A minibinder against a Rhizobium RelE/ParE family toxin

The surface this binder covers spans a helix, a long loop and a strand of a type II toxin-antitoxin system RelE/ParE family toxin from an unclassified Rhizobium. All structures and changes in binding described here come from computation rather than measurement.

Target sequence: MKRIVLSADAAGYIEREKAYLMKANPRAAATTLRRLQAAFRMLAAHPNAGSPVLPLTGRRRFVEAPYVIDYRVEADAILISAIRHGRQQGTVLDFDEDDDFEVPGDS

Starting binder, 69 residues: QSEEEKEYKISLIANMEELLDQLKKYGLDDEYKEFEKILEKYKNGDISPEELVEYMSKAYEFLEKKVKQ

Backbone model:
Amino acid sequence: MKRIVLSADAAGYIEREKAYLMKANPRAAATTLRRLQAAFRMLAAHPNAGSPVLPLTGRRRFVEAPYVIDYRVEADAILISAIRHGRQQGTVLDFDEDDDFEVPGDS
Amino acid sequence: QSEEEKEYKISLIANMEELLDQLKKYGLDDEYKEFEKILEKYKNGDISPEELVEYMSKAYEFLEKKVKQ
Repeated sequence: MKRIVLSADAAGYIEREKAYLMKANPRAAATTLRRLQAAFRMLAAHPNAGSPVLPLTGRRRFVEAPYVIDYRVEADAILISAIRHGRQQGTVLDFDEDDDFEVPGDS
Repeated sequence: QSEEEKEYKISLIANMEELLDQLKKYGLDDEYKEFEKILEKYKNGDISPEELVEYMSKAYEFLEKKVKQ
């Protein structure tokens, strides 16, 4: 299995989401964290489970509703670059706006 | 783990459904029908998560070829 490496943005999102859910419903927080961890294990075991972002740049995306996990595959690691909340029914991961803007690579 | 398997199942089903929508969007009707049957087998427990991911990888290849046209 590949290692899971979280970006600072992804790790921060998880901590804020955990904190938010703990206030509202601790059981929901536990379930959400378990689901995200299971999704990470899925990606570590099956790097191609997420959709490639087109055009191909090595970026991939895995839906763990209501969350979307953006990641890249390396030789020994899955680099989780971002986690965000999908806000739409049937989640349309259109490559026009979110994909191009999310990680431009320019500082 | 039964709970981890349920979570994997839900996650892969959601991603496979997204892939099926893309196959339909790009007019890949034969592939859509084929991979819809594969998703049903996965839902029934007839194929493993590893097998499903292999099929998903093949479907992504069809999408890539079509998009490049």

The binder's first helix lies against the target's helix (Arg34 to Met42) and strand (Phe62 to Glu64), while its third helix follows the loop beginning at target His46. Each round mutates the running best, initially this starting binder, and is compared with it.

1. Problem: Is the Asn15Asp, Glu18Arg variant predicted to bind more strongly? Solution: No, it appears to bind far more weakly, with no reliable pose. In the running best, binder Asn15 rests on target Phe62 and Val63 and hydrogen-bonds to the Val63 backbone, while binder Glu18 only grazes the target. Aspartate cannot donate a hydrogen bond, which may matter, though neither mutation is tested alone.

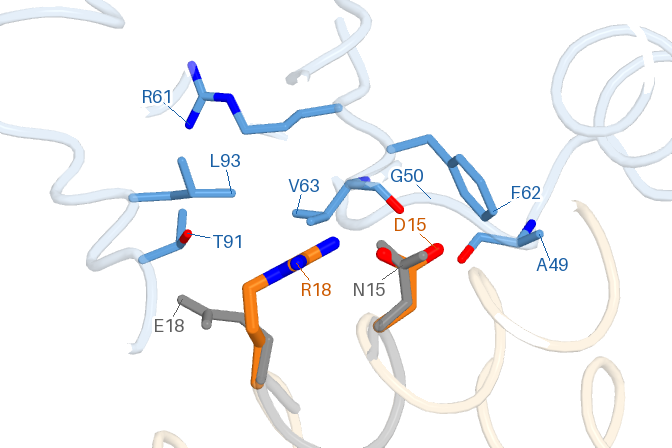
Asn15Asp and Glu18Arg overlaid on the earlier pose near target Phe62, Val63 and Thr91, with old side chains gray, new ones orange and target residues blue. Each close-up shows one of several predicted models, with close polar atoms joined by dashes; the text follows the consensus of the predictions, so the two can differ.

2. Problem: Do Asn15Ser and Tyr60Phe compromise binding? Solution: Yes, severely, according to the prediction, which finds no convincing placement. Binder Tyr60 lies along target Gly50 to Pro52 and hydrogen-bonds to Ser51. Phenylalanine lacks its hydroxyl, and serine may be too short to replace binder Asn15.

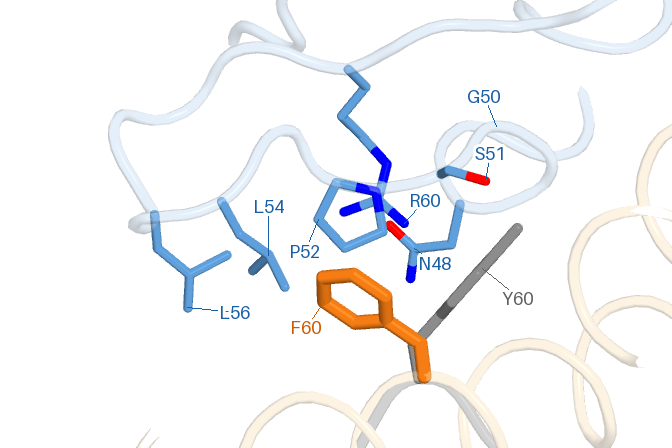
Tyr60Phe overlaid on the earlier pose beside target Gly50, Ser51 and Pro52.

3. Problem: Classify the effect of Asn15Leu and Tyr60Thr on binding as increased, decreased or unchanged. Solution: Greatly decreased in the model, again without a dependable pose. Leucine approximates asparagine's size but cannot form its side-chain hydrogen bond, and threonine offers the target loop much less surface than tyrosine.

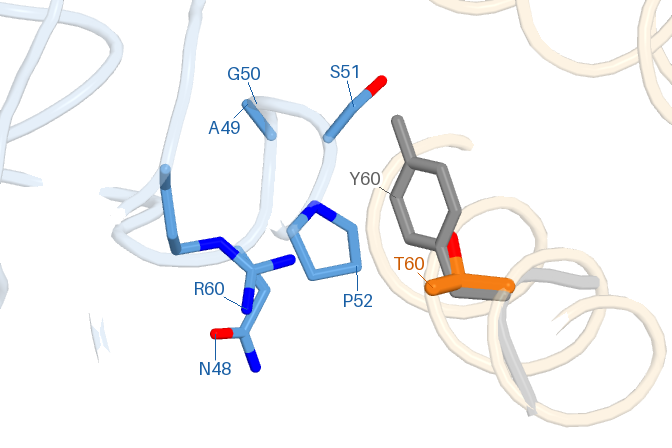
Tyr60Thr overlaid on the earlier pose beside target Ser51 and Pro52.

4. Problem: If the Ser11Phe variant were made, would it lose grip? Solution: Yes, its predicted grip would loosen sharply, leaving the pose uncertain. Binder Ser11 touches target Phe62 and hydrogen-bonds to target Glu64. A bulky ring forfeits that bond and probably crowds the site.

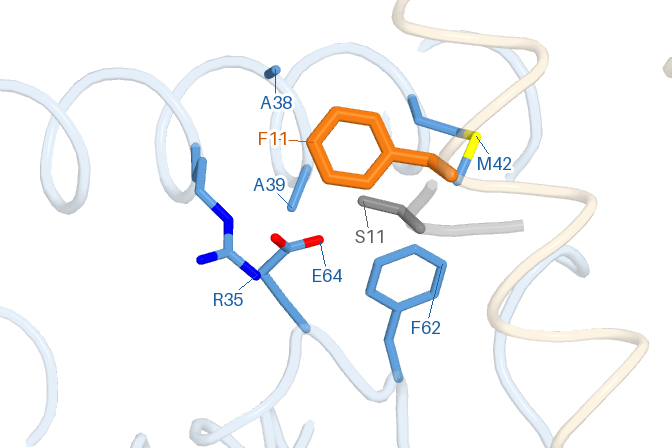
Ser11Phe near target Met42, Phe62 and Glu64.

5. Problem: Is the Glu4Gln, Ser57Thr, Glu64Phe variant predicted to bind more strongly? Solution: No, it appears comparable and is not kept. Binder Gln4 loses a faint contact with target Arg41, binder Thr57 settles against target Asn48, and binder Phe64 meets target Leu56 as the glutamate did. The pose shifts, with gains and losses elsewhere that may cancel.

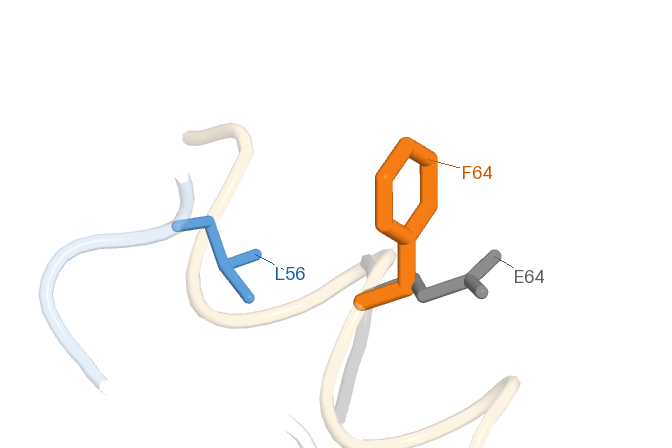
Glu64Phe beside target Leu56, with the old binder overlaid on the new pose.

6. Problem: Does Glu7Phe compromise binding? Solution: No, it is a large predicted improvement and becomes the running best. Binder Glu7 lay against target Arg34 and Arg35, forming a salt bridge with Arg34. Phenylalanine gives up the bridge but touches both arginines and also target Ala38. A broad ring plausibly suits the arginines' long carbon stems and flat tips.

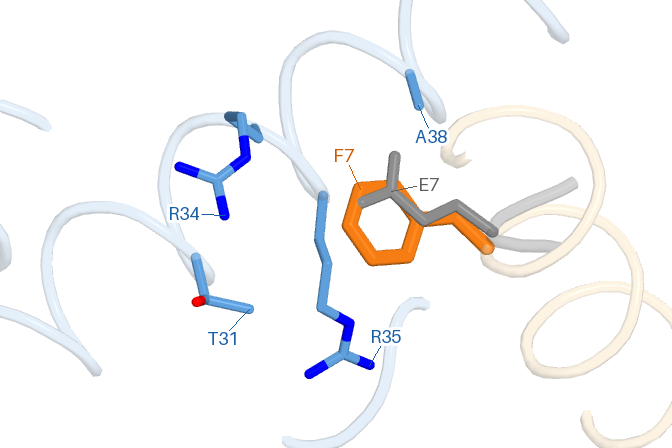
Glu7Phe beside target Arg34, Arg35 and Ala38.

7. Problem: How would you classify the effect of Asn15Trp, Glu18Tyr and Tyr60Glu on binding? Solution: Strongly decreased, the model suggests, and no trustworthy pose emerges. Two large rings enter near target Val63, one replacing the asparagine that bonds to its backbone, while a charge replaces the tyrosine on the target loop. Their effects cannot be separated.

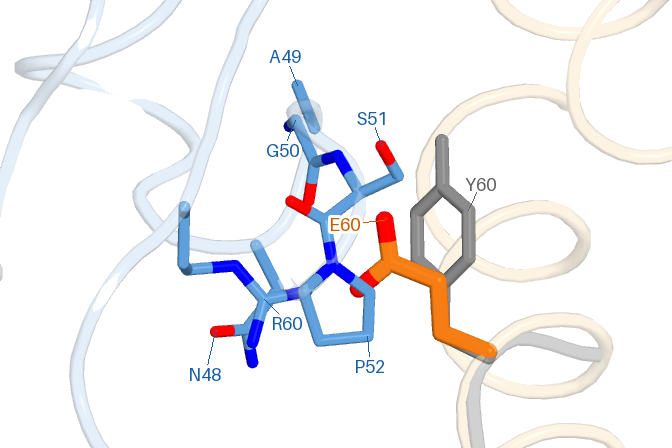
Tyr60Glu overlaid on the earlier pose beside target Ala49, Ser51 and Pro52.

8. Problem: Would a Ser11Leu variant lose grip? Solution: Yes, its grip is expected to loosen. Leucine keeps serine's contact with target Phe62 and adds target Ala39 and Glu64, but binder Glu3 and Phe7 lose target Arg34. As with phenylalanine here, extra bulk may disturb the seating of the first helix.

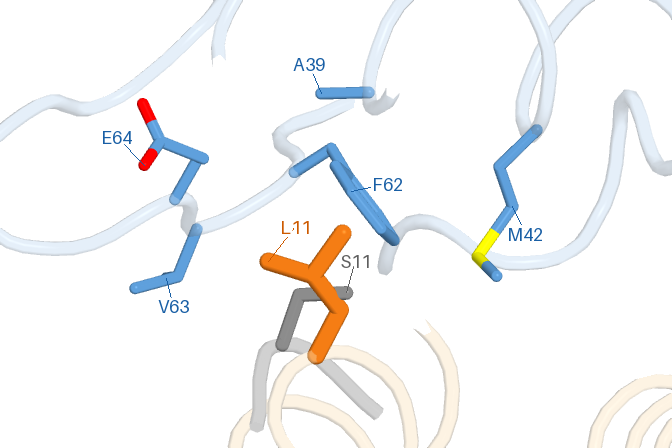
Ser11Leu among target Ala39, Phe62 and Glu64.

9. Problem: Is the Glu17Lys, Tyr60Ser variant predicted to bind more strongly? Solution: Yes, it appears to, and both mutations carry forward. Binder position 17 has no lasting target contact before or after. Binder Ser60 gives up tyrosine's contacts with target Ala49 to Ser51, keeps Pro52 and hydrogen-bonds to target Arg60. Binder Leu19, Met56 and Ser57 gain loop contacts, so the smaller residue may let the loop nestle closer, although its contribution is not isolated.

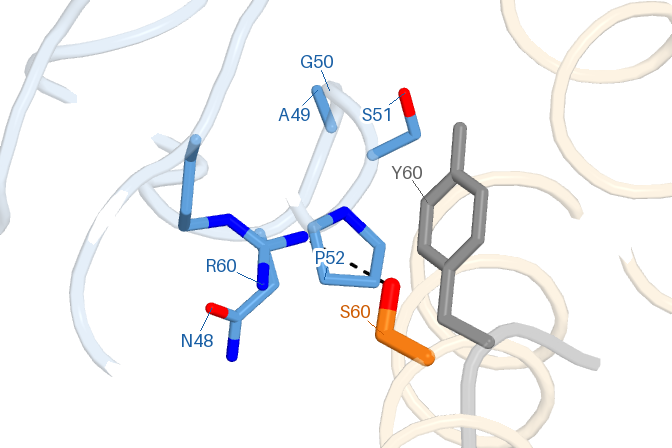
Tyr60Ser beside target Ser51, Pro52 and Arg60.

10. Problem: Do Phe7Val and Tyr8Phe compromise binding? Solution: Yes, the predicted loss is large. Binder Val7 retains only target Arg35 of the ring's three partners. Binder Tyr8 rested on target Ala38 and Met42, whereas phenylalanine merely brushes target Glu64. Binder Ser11 also changes partners, suggesting that the helix slips.

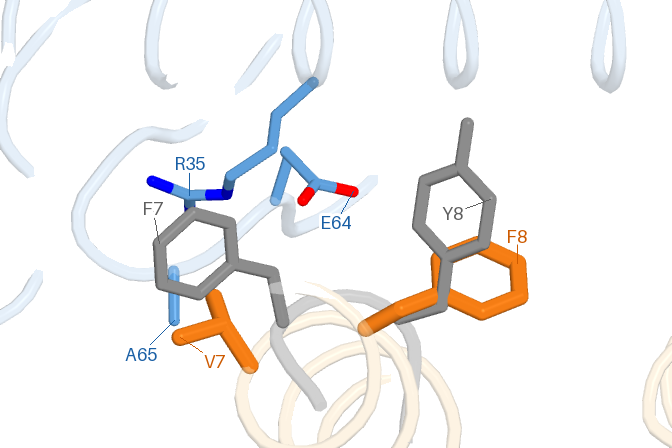
Phe7Val and Tyr8Phe near target Arg35 and Glu64, with the old binder overlaid on the new pose.

11. Problem: Classify the effect of Glu4Lys, Leu19Thr and Val53Arg on binding. Solution: Greatly decreased, by prediction. Binder Glu4 formed a salt bridge with target Arg41, where lysine now brings a like charge, a likely cost. Binder Thr19 trades packing on target Ser51 for a hydrogen bond, and binder Arg53 bonds to target His46 but loses valine's contact with target Ala49.

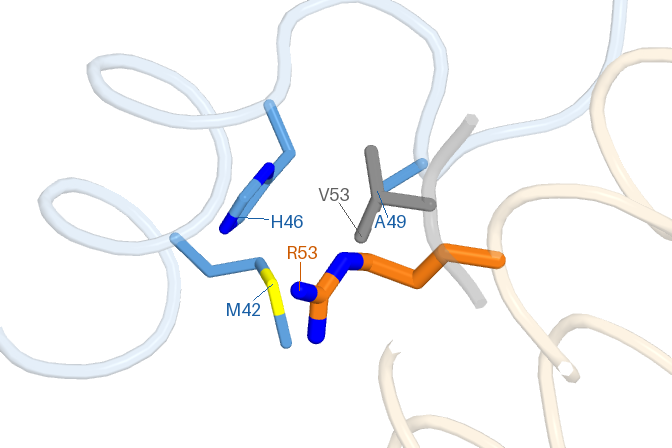
Val53Arg near target Met42, His46 and Ala49.

12. Problem: If Phe7Glu and Ser60Lys were introduced, would the binder lose grip? Solution: Yes, its modelled grip would loosen drastically, with no credible pose. The first mutation undoes the gain of round 6. The second replaces serine's hydrogen bond to target Arg60 with a positive charge that may repel it.

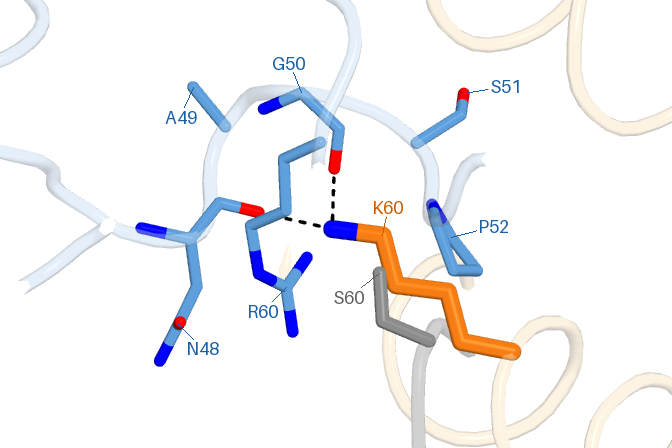
Ser60Lys near target Pro52 and Arg60.

13. Problem: Is the Glu4Arg, Leu63Trp variant predicted to bind more strongly? Solution: No, it appears to bind much more weakly. Binder Arg4 loses glutamate's contact with target Ala38 and its salt bridge to Arg41. Binder Trp63 touches target Pro52 and Leu54 just as leucine did, while binder Val67 loses that Leu54 contact. Charge, bulk or both could be responsible.

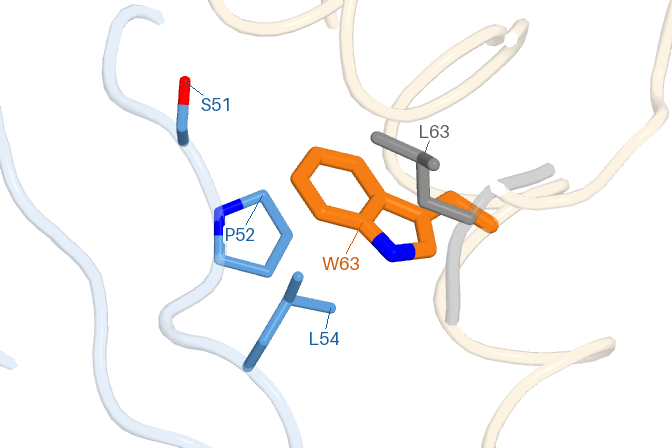
Leu63Trp beside target Pro52 and Leu54.

14. Problem: Does Ser60Met compromise binding? Solution: Yes, it is predicted to. Methionine touches more of the target, including Asn48 and Ser51, but loses the hydrogen bond to target Arg60. Binder Glu64 also loses its salt bridge to that arginine, so these polar links may outweigh the added packing.

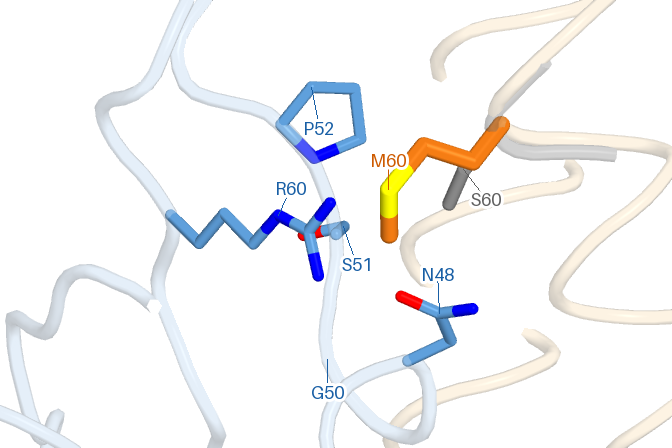
Ser60Met among target Asn48, Ser51, Pro52 and Arg60.

15. Problem: Does Ala14Lys leave binding increased, decreased or unchanged? Solution: Sharply decreased in the prediction. Alanine scarcely reaches target Val63, whereas lysine lies against it. The contacts do not explain the loss.

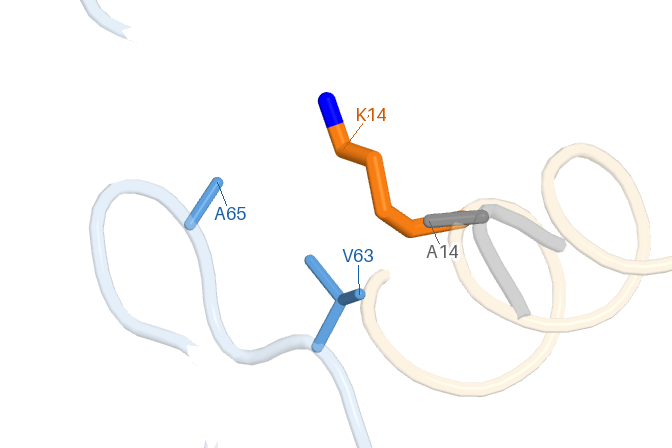
Ala14Lys near target Val63 and Ala65.

16. Problem: Would an Ala14Lys, Pro49Leu, Glu54Ser variant lose grip? Solution: No, its predicted grip would tighten, and all three mutations are kept. Binder Lys14 again meets target Val63, and binder position 54 stays out of steady contact. Binder Leu49 reaches target Met42 and His46, where proline had no stable contact. Since Ala14Lys alone fared badly, this new hydrophobic packing is a plausible source of the gain, though it is not tested separately.

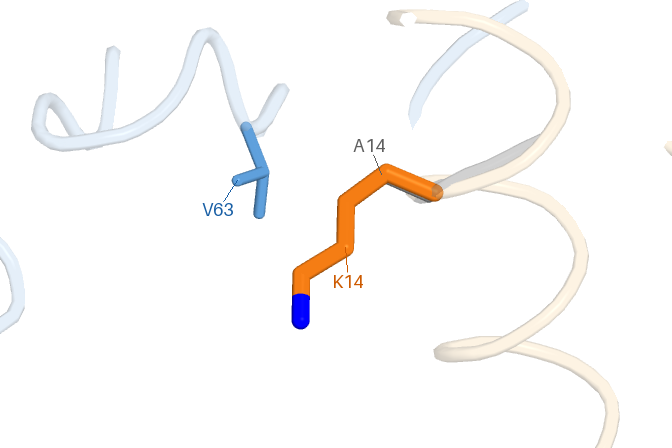
Ala14Lys beside target Val63.

17. Problem: Is the Met56Ile variant predicted to bind more strongly? Solution: No, it appears to bind far more weakly. Both side chains touch target Ala49, so the contacts offer no explanation. Branched isoleucine may fit less easily than flexible methionine.

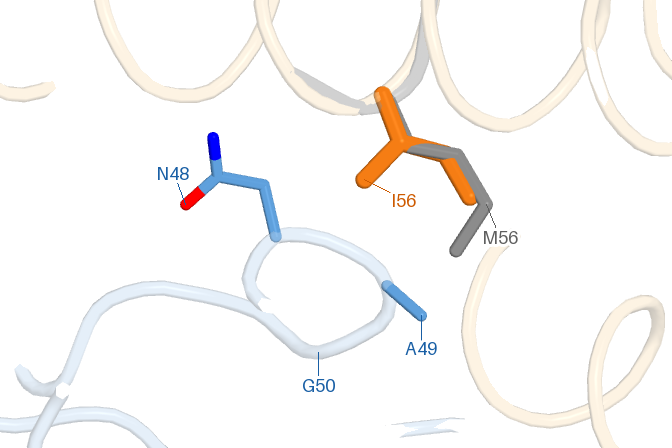
Met56Ile near target Asn48, Ala49 and Gly50, with the old binder overlaid on the new pose.

The overall best comes from round 16 and carries Glu7Phe, Ala14Lys, Glu17Lys, Pro49Leu, Glu54Ser and Tyr60Ser. Its interface is confidently modelled, and it is predicted to bind far better than the starting binder.

Final binder: QSEEEKFYKISLIKNMKELLDQLKKYGLDDEYKEFEKILEKYKNGDISLEELVSYMSKASEFLEKKVKQ

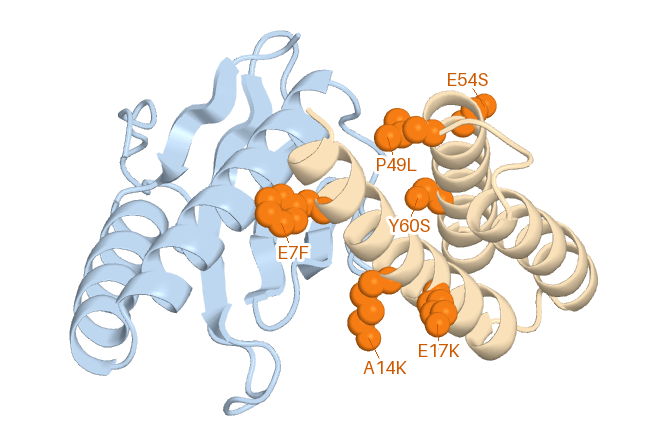
The final complex, with the target pale blue, the binder pale orange and side chains that differ from the start as orange spheres.

What does this target want? On the binder's first helix, the predictions favor an aromatic ring at 7 against target Arg34 and Arg35, and a small serine at 11 beside target Phe62 and Glu64. They also support keeping binder Glu4 opposite target Arg41, binder Tyr8 on target Ala38 and Met42, and binder Asn15 bonded to the target Val63 backbone, although those three were changed only in combinations.

On the third helix, the favored design has leucine at 49 against target Met42 and His46, methionine at 56 on target Ala49, and a small polar residue at 60 bonding to target Arg60. Binder Leu63 and Val67 cover the hydrophobic patch at target Pro52 and Leu54. The predictions discourage bulk at binder position 11, isoleucine at 56, methionine at 60, lysine at 14 on its own and, less certainly, positive charges facing target Arg41 or Arg60.